# Side-chain replacements in a minibinder against a putative pre-16S rRNA nuclease

The target is a putative bacterial pre-16S rRNA nuclease, possibly one domain of the full protein.

Target sequence: MNMIMQRDVTGLRTAVRIMAIDYGTKRLGVAISDPGCTMAHPLKTVAVHADGSHMDELLKITTDYEVKRVIVGLPLNMDGSVSEIAREVMSWAQNLEIFLDLPVEFFDERLSSFDAHELLMAHQVRGRKRRKVVDKIAASLILKEYLDTHGS

The site is mostly helical. Its nonpolar residues, including Ala116, Leu119, Leu120, Val134, Ile137 and Leu141, are accompanied by charged ones such as Asp115, Arg130, Lys144 and Glu145, and by a strand spanning Ala40 to Pro42. The binder has 66 residues and meets this surface with two helices.

Starting binder: DPDDEEEEREIRRLTAEFNRRVDELLDEHERNGDDFELFRAMKRAFKRFSRRLRRIRRRFRRLRAQ

The predicted pose of the binder on its target:
Amino acid sequence: MNMIMQRDVTGLRTAVRIMAIDYGTKRLGVAISDPGCTMAHPLKTVAVHADGSHMDELLKITTDYEVKRVIVGLPLNMDGSVSEIAREVMSWAQNLEIFLDLPVEFFDERLSSFDAHELLMAHQVRGRKRRKVVDKIAASLILKEYLDTHGS
Amino acid sequence: DPDDEEEEREIRRLTAEFNRRVDELLDEHERNGDDFELFRAMKRAFKRFSRRLRRIRRRFRRLRAQ
């Protein structure tokens, strides 16, 4: 279980936090791991603005929590082709990697045994406040799946 | 196909149960604000849903194979 943890030149373990983002055109669901990368925690929902202020907010989170890696859910079509939203996510994530100066990885959402994101979105959650809560929970599900699959 | 229709009805019932559970958890969260507990409870609900969905699908796969 040490493959997520890294060692410095002295051999001492260094813990790293991972941030997960559930991308949306209007809102970003954000989750963060513990330093040992065993648990996923919902953090917040960040509103997307044309002026790019959401990028500054993400930078602040990565600085405050000492995040070393970012994962972004990639909603490919079931046949593996690139959907319209997946293309948008890929373009956005490239800019994010440059802006944060942190490695950004995609997590293929098809690898889940059930699409928890689609199940949550299909349920008509009433109210803006509840929608924001659901968004950060969805990001936590993505992060948990990533941590579980990278524990091999 | 009557087996296909019955399977679909069972999946709809399971989905409605899951949706009611999500609403209950969101109601509780509105009162206590505990994000981590909400996440843990939703994971449990999702895992239960997934297990029961697999059992339904396995049962009807067996019925079709007779």

Nothing here is tested experimentally: structures and effects on binding are all model predictions. Each variant is built on, and compared with, the best design so far, called the incumbent. Replaced residues always belong to the binder.

## Glu30 to Tyr

Glu30, in the first helix, forms a salt bridge with the target's Arg130. Replacing it with Tyr is likely a wash, and the incumbent stays. The tyrosine gives up the bridge and only grazes target Lys129, suggesting that this charge pair is dispensable.

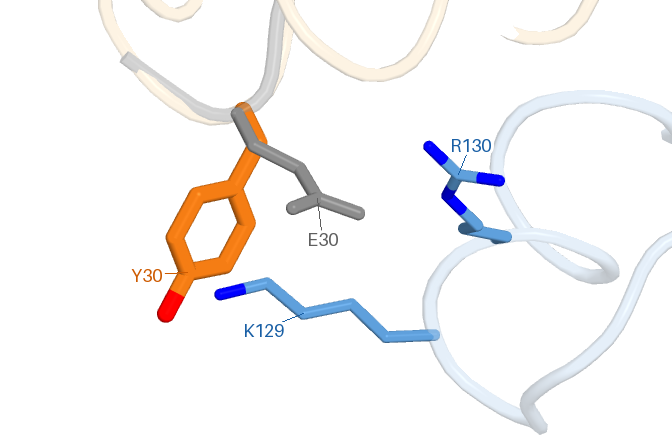
Glu30 to Tyr near Lys129 and Arg130, with the old side chain gray, the new one orange and target residues blue. The close-ups each come from a single predicted structure, whose polar contacts are dashed; the description keeps to bonds found in a majority of the models.

## Asp27 to His and Phe36 to Lys

Asp27 also pairs with target Arg130, while Phe36, in the second helix, rests on target Met39 and His41. Once His27 and Lys36 are introduced, the predicted interaction weakens sharply, and both are discarded. The binder cannot be placed reliably. Losing a salt bridge and an aromatic contact together may be too costly, though their shares are unknown.

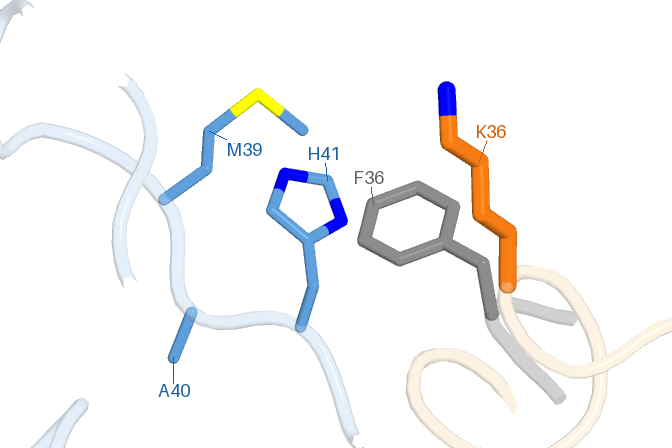
Phe36 to Lys near target Met39, Ala40 and His41, with the variant laid onto the earlier design's pose.

## Phe39 to Arg

Phe39 lies against the target's Ala40, Pro42, Ile137, Ser140, Leu141 and Lys144. Carrying Arg here, the modelled complex appears less stable than the incumbent, so Phe stays. No dependable binding arrangement emerges. A long cationic side chain probably suits neither this largely nonpolar pocket nor the nearby Lys144.

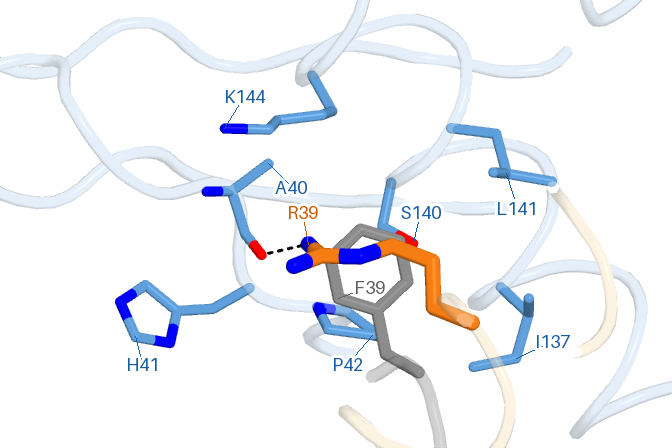
Phe39 to Arg among target Ala40, Pro42, Ile137, Ser140, Leu141 and Lys144.

## Leu38 to Ile and Met42 to Tyr

Leu38 and Met42 both contact target Ile137. Swapped into the incumbent, Ile38 and Tyr42 severely impair predicted binding and are dropped. The binder's position becomes uncertain. A β-branched residue and a rigid ring may fit around Ile137 less readily than the originals, but either could be responsible.

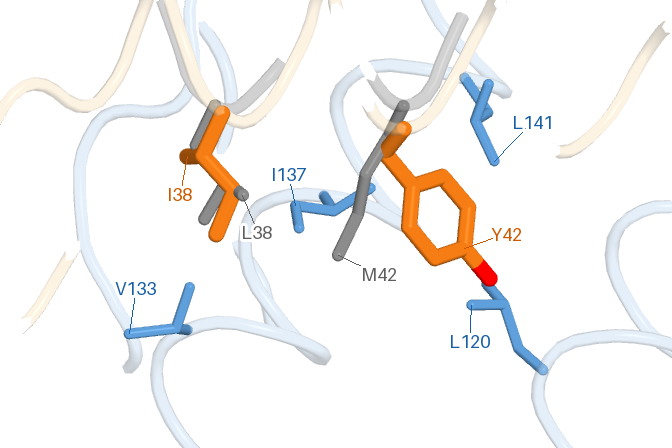
Met42 to Tyr and Leu38 to Ile near target Leu120, Val133, Ile137 and Leu141.

## Phe36 to Gln and Phe49 to Tyr

Phe36 covers target Met39 and His41, and Phe49 touches target Leu119. The variant with Gln36 and Tyr49 is predicted to be a stronger binder and becomes the incumbent.

Gln36 hydrogen-bonds to His41, while Tyr49 keeps the Leu119 contact. Elsewhere, binder Asn19 gains a backbone hydrogen bond with target His123, and binder Lys43 no longer crowds the like-charged target Lys144. A neutral polar partner plausibly suits the target's strand, although neither replacement is isolated.

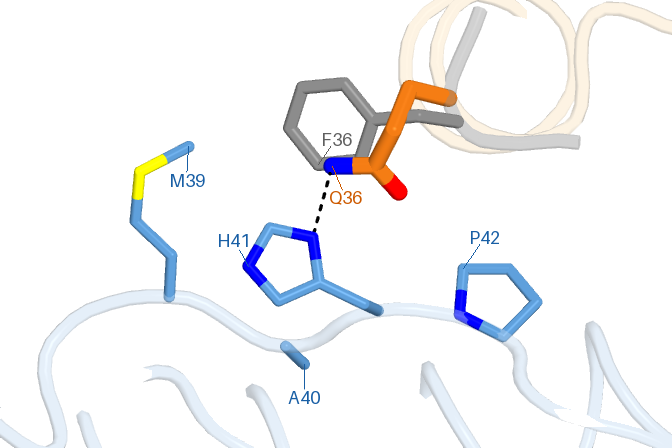
Phe36 to Gln beside target Met39, Ala40, His41 and Pro42.

## Val22 to Ile and Lys43 to Phe

Val22 contacts target Leu120 and His123, whereas Lys43 only brushes target Leu141 and Lys144. The computed effect of Ile22 with Phe43 is neutral, and neither is kept. Phe43 settles against Leu141 and Lys144, but Ile22 retains only His123, and the backbone hydrogen bond involving binder Asn19 disappears. Gains and losses may cancel.

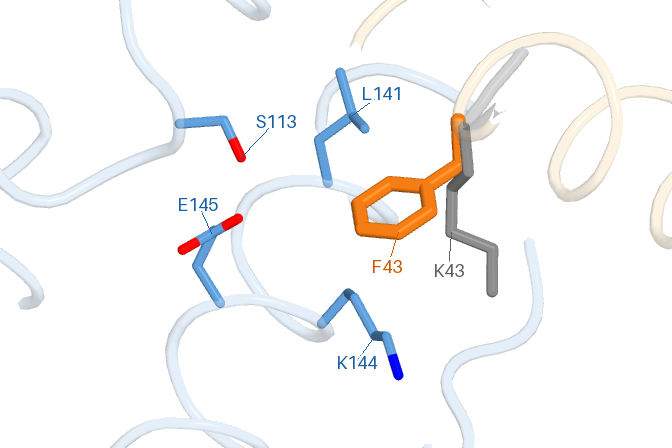
Lys43 to Phe near target Ser113, Leu141, Lys144 and Glu145.

## Thr15 to Asn and Lys43 to Trp

Thr15 scarcely reaches target Leu119, and Lys43 makes only its glancing contacts. Introducing Asn15 and Trp43 is likely an improvement, and both are carried forward.

Asn15 now rests on Leu119, and Trp43 spreads across target Leu141, Lys144 and Glu145. Binder Phe18 gains target Ala116, while binder Asn19 loses target His123. The broad indole may bury more surface than Lys or Phe can, but Asn15 could equally contribute.

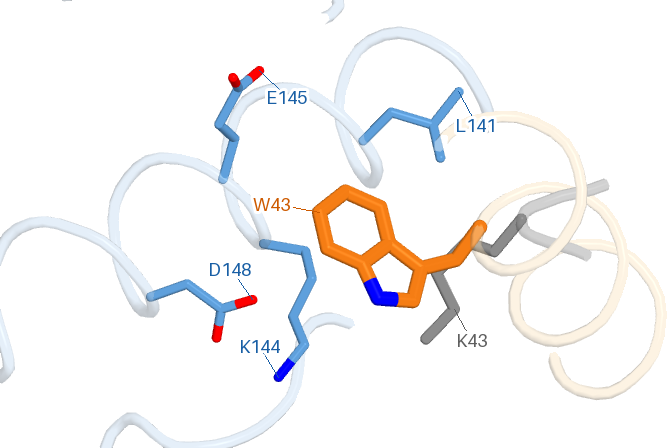
Lys43 to Trp near target Leu141, Lys144, Glu145 and Asp148.

## Asp23 to His

Asp23 hydrogen-bonds to target His123 and forms a salt bridge with target Arg130. Once His is introduced, the modelled interaction persists essentially unaltered, so Asp stays. His23 merely skims target Gln124 and Arg130, while binder Phe18 and Val22 gain target Leu120 and binder Met42 loses it. The aspartate's polar bonds seem expendable, perhaps because water competes for them.

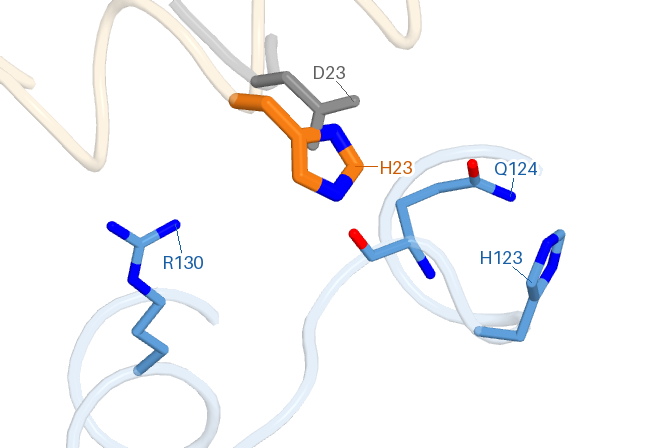
Asp23 to His near target His123, Gln124 and Arg130.

## Phe46 to Val

Phe46 contacts target Ser113, Ala116, His117, Leu120 and Leu141. Carrying Val instead, the predicted complex appears more stable, and this variant becomes the incumbent. Val46 touches only Ala116 and Leu141, so the contacts alone do not explain the gain. Possibly the ring is too bulky for the helices to seat comfortably.

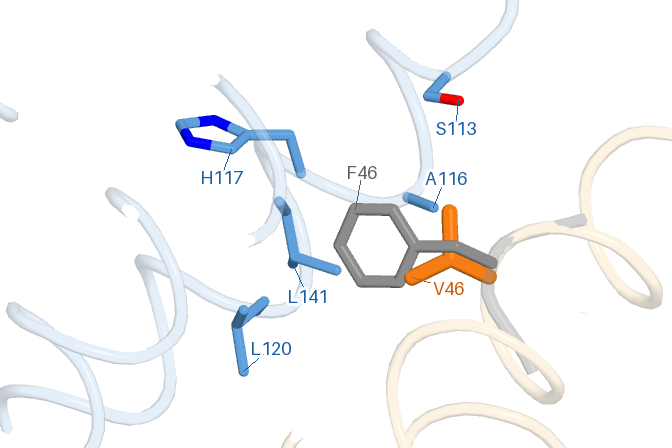
Phe46 to Val among target Ser113, Ala116, His117, Leu120 and Leu141.

## Leu38 to Gln and Leu53 to Tyr

Leu38 leans on target Ile137, and Leu53 on target Asp115. Swapped in together, Gln38 and Tyr53 impair predicted binding and are set aside. Each keeps its partner, though contacts shift along the first helix, where Asp23 loses salt bridges to target Arg126 and Arg130. A polar amide against nonpolar Ile137 is a plausible cost, but Tyr53 cannot be excluded.

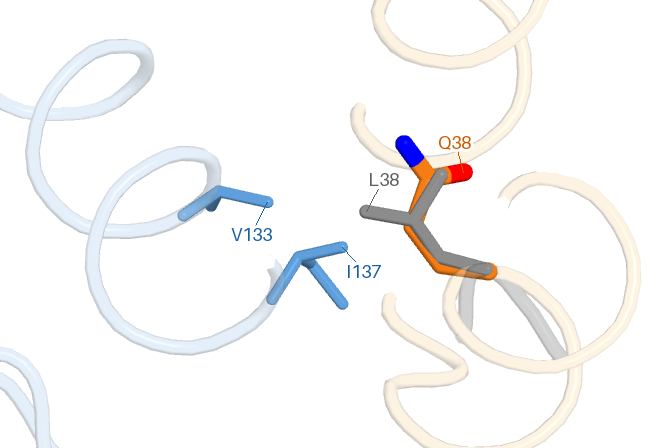
Leu38 to Gln beside target Val133 and Ile137.

## Glu30 to Asp and Phe39 to His

Glu30 pairs with target Arg130, and Phe39 occupies the pocket between target Pro42 and Leu141. The variant with Asp30 and His39 is expected to bind more strongly and takes over as incumbent.

Asp30 preserves the salt bridge. His39 loses target Ala40 but stays against Pro42, Ser140, Leu141 and Lys144, adding a hydrogen bond to Ser140. A compact ring that both fills space and satisfies a hydroxyl may explain the gain, though Asp30 may share it. Binder Asp23 loses its salt bridges here too, so that loss is unlikely to explain the preceding result.

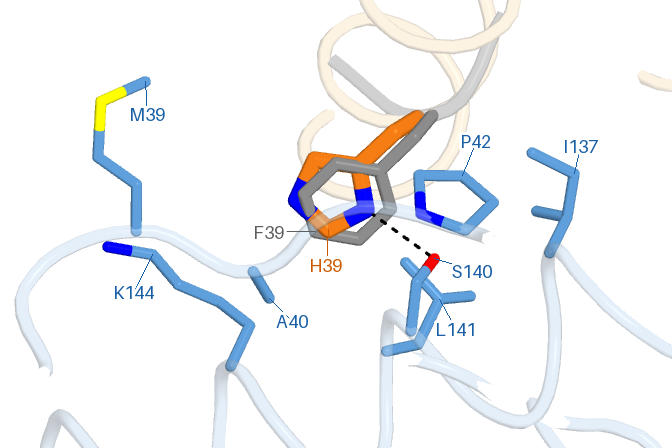
Phe39 to His in the pocket around target Pro42, Ser140, Leu141 and Lys144.

## Leu26 to Glu and Tyr49 to Phe

Leu26 sits against target Arg130 and Val134, and Tyr49 against target Asp115, Ala116 and Leu119. The computed effect of Glu26 with Phe49 is a large reduction in binding, and both are rejected. No trustworthy placement remains. Since the starting design accommodates Phe49, suspicion falls mainly on a carboxylate pressed against Val134.

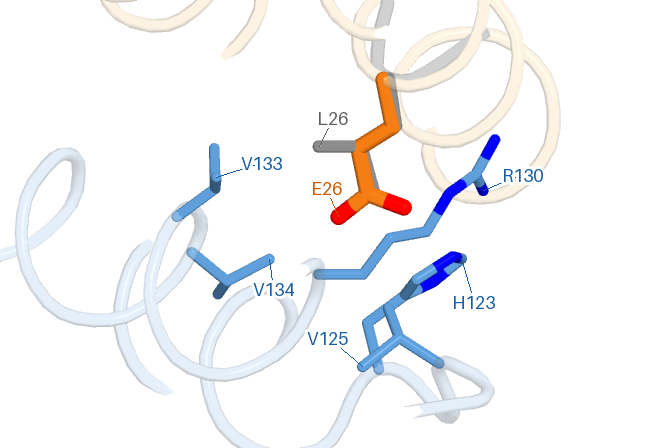
Leu26 to Glu near target Val125, Arg130, Val133 and Val134, with the variant laid onto the earlier design's pose.

## Phe18 to Leu and Leu26 to Arg

Phe18 covers target Leu119 and Leu120, while Leu26 still meets Arg130 and Val134. Introducing Leu18 and Arg26 is likely a major setback, and the incumbent stands. The model cannot settle on a bound arrangement. Arg26 would bring positive charge beside Arg130 and onto a nonpolar patch, and the smaller Leu18 may compound the damage.

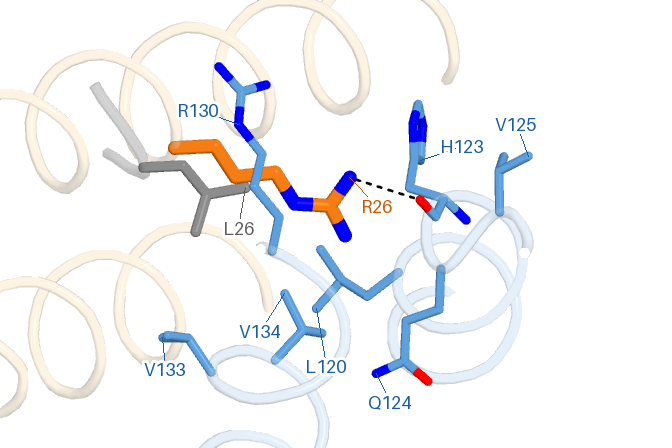
Leu26 to Arg near target His123, Val125, Arg130, Val133 and Val134.

## Leu38 to Met and Lys47 to Arg

Leu38 contacts target Ile137; Lys47 hydrogen-bonds to target Ser112 and pairs with target Glu145. Once Met38 and Arg47 are introduced, the predicted interaction is about unchanged, and neither is retained. Met38 reaches target Val133 as well as Ile137, whereas Arg47 finds no lasting partner. Added nonpolar contact may offset the lost polar bonds.

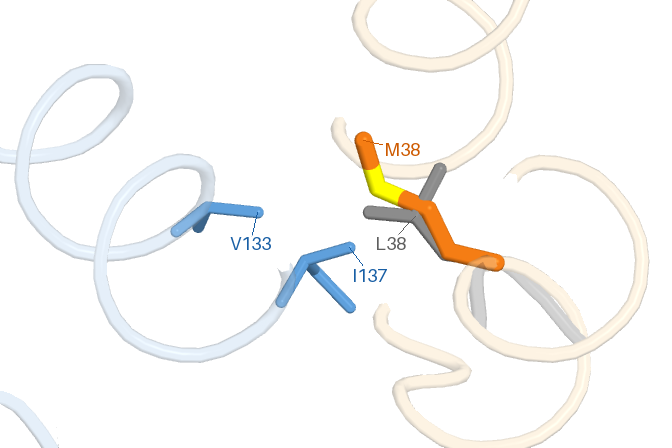
Leu38 to Met beside target Val133 and Ile137.

## Arg57 to His

Arg57, late in the second helix, forms a salt bridge with target Asp115. Carrying His, the modelled complex appears about as stable as the incumbent, which is kept. His57 makes no persistent target contact, implying that this peripheral bridge contributes little.

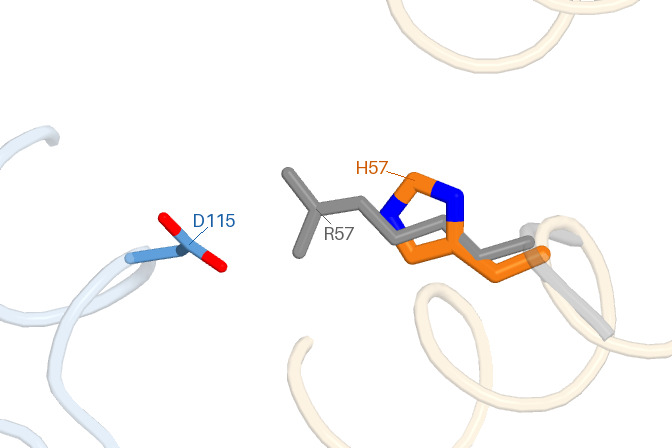
Arg57 to His near target Asp115.

## Leu26 to Met and His39 to Ser

Leu26 rests on target Arg130 and Val134, and His39 fills its pocket while bonding to target Ser140. Swapped into the incumbent, Met26 and Ser39 impair predicted binding and are not adopted.

Met26 keeps its partners and adds target Val133. Ser39 retains Pro42 and the Ser140 hydrogen bond but no longer reaches Leu141 or Lys144. The underfilled pocket is the likelier cause, suggesting that the hydrogen bond alone is insufficient.

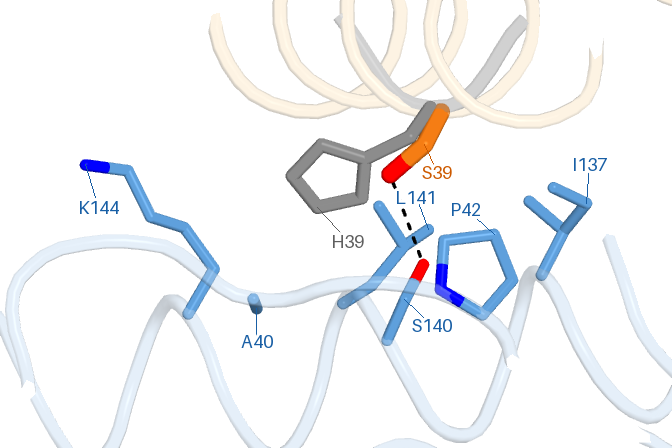
His39 to Ser among target Ala40, Pro42, Ile137, Ser140, Leu141 and Lys144.

## Asn19 to Tyr and Tyr49 to Trp

Asn19 touches and hydrogen-bonds to target His123, and Tyr49 lies over target Asp115, Ala116 and Leu119. The variant with Tyr19 and Trp49 is predicted to bind much like the incumbent, which remains.

Tyr19 contacts Leu119 and His123 and hydrogen-bonds to the Leu119 backbone. Trp49 covers the same residues as Tyr, while binder Ser50 loses its bond to the backbone of target Ser112. Larger rings seem tolerated here without net benefit.

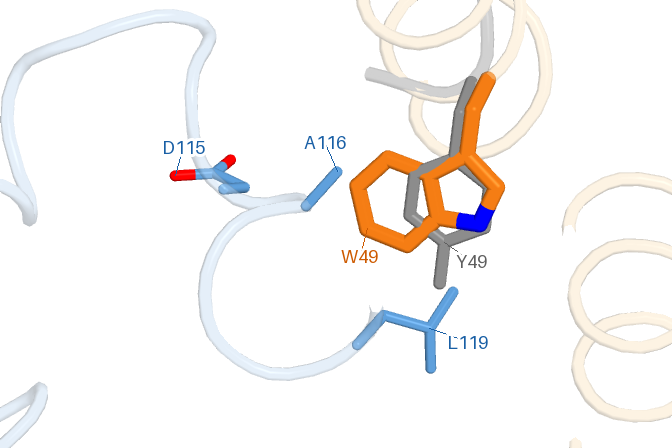
Tyr49 to Trp over target Asp115, Ala116 and Leu119.

## The resulting design

The best design overall carries Asn15, Asp30, Gln36, His39, Trp43, Val46 and Tyr49. It is predicted to bind far better than the starting design, with a confidently modelled interface.

Final binder: DPDDEEEEREIRRLNAEFNRRVDELLDEHDRNGDDQELHRAMWRAVKRYSRRLRRIRRRFRRLRAQ

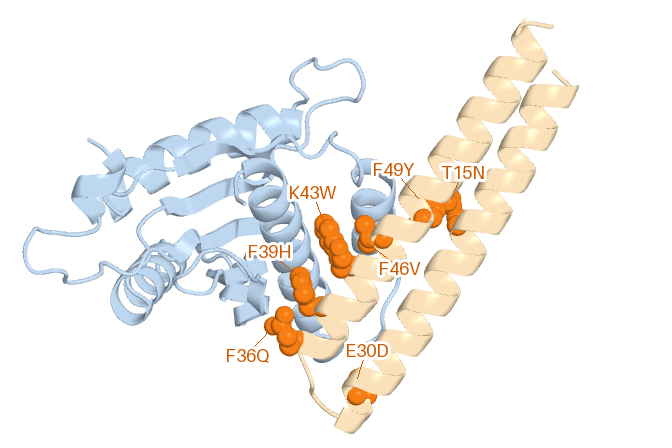
The final complex, with the target pale blue, the binder pale orange and side chains that differ from the start as orange spheres.

## What the target wants from a binder

The predictions favor a nonpolar core: binder Phe18 and Val22 around target Leu119 and Leu120, Leu26 on Val134, and Leu38 and Met42 on Ile137. Binder position 46 does better with a small valine against target Ala116 than with Phe, the only gain traceable to a single replacement.

Inferring from paired replacements, they also favor a compact, hydrogen-bonding ring at binder position 39, a broad aromatic at 43, an aromatic at 49, and a neutral amide at 36 facing target His41. Acidic residues complement target Arg130, but the salt bridges from binder positions 23, 30 and 57 each appear dispensable.

The predictions argue against Arg at 39 and, less directly, against a very small residue there, charge at 26, and a polar side chain at 38. The combinations of His27 with Lys36 and of Ile38 with Tyr42 are also best avoided.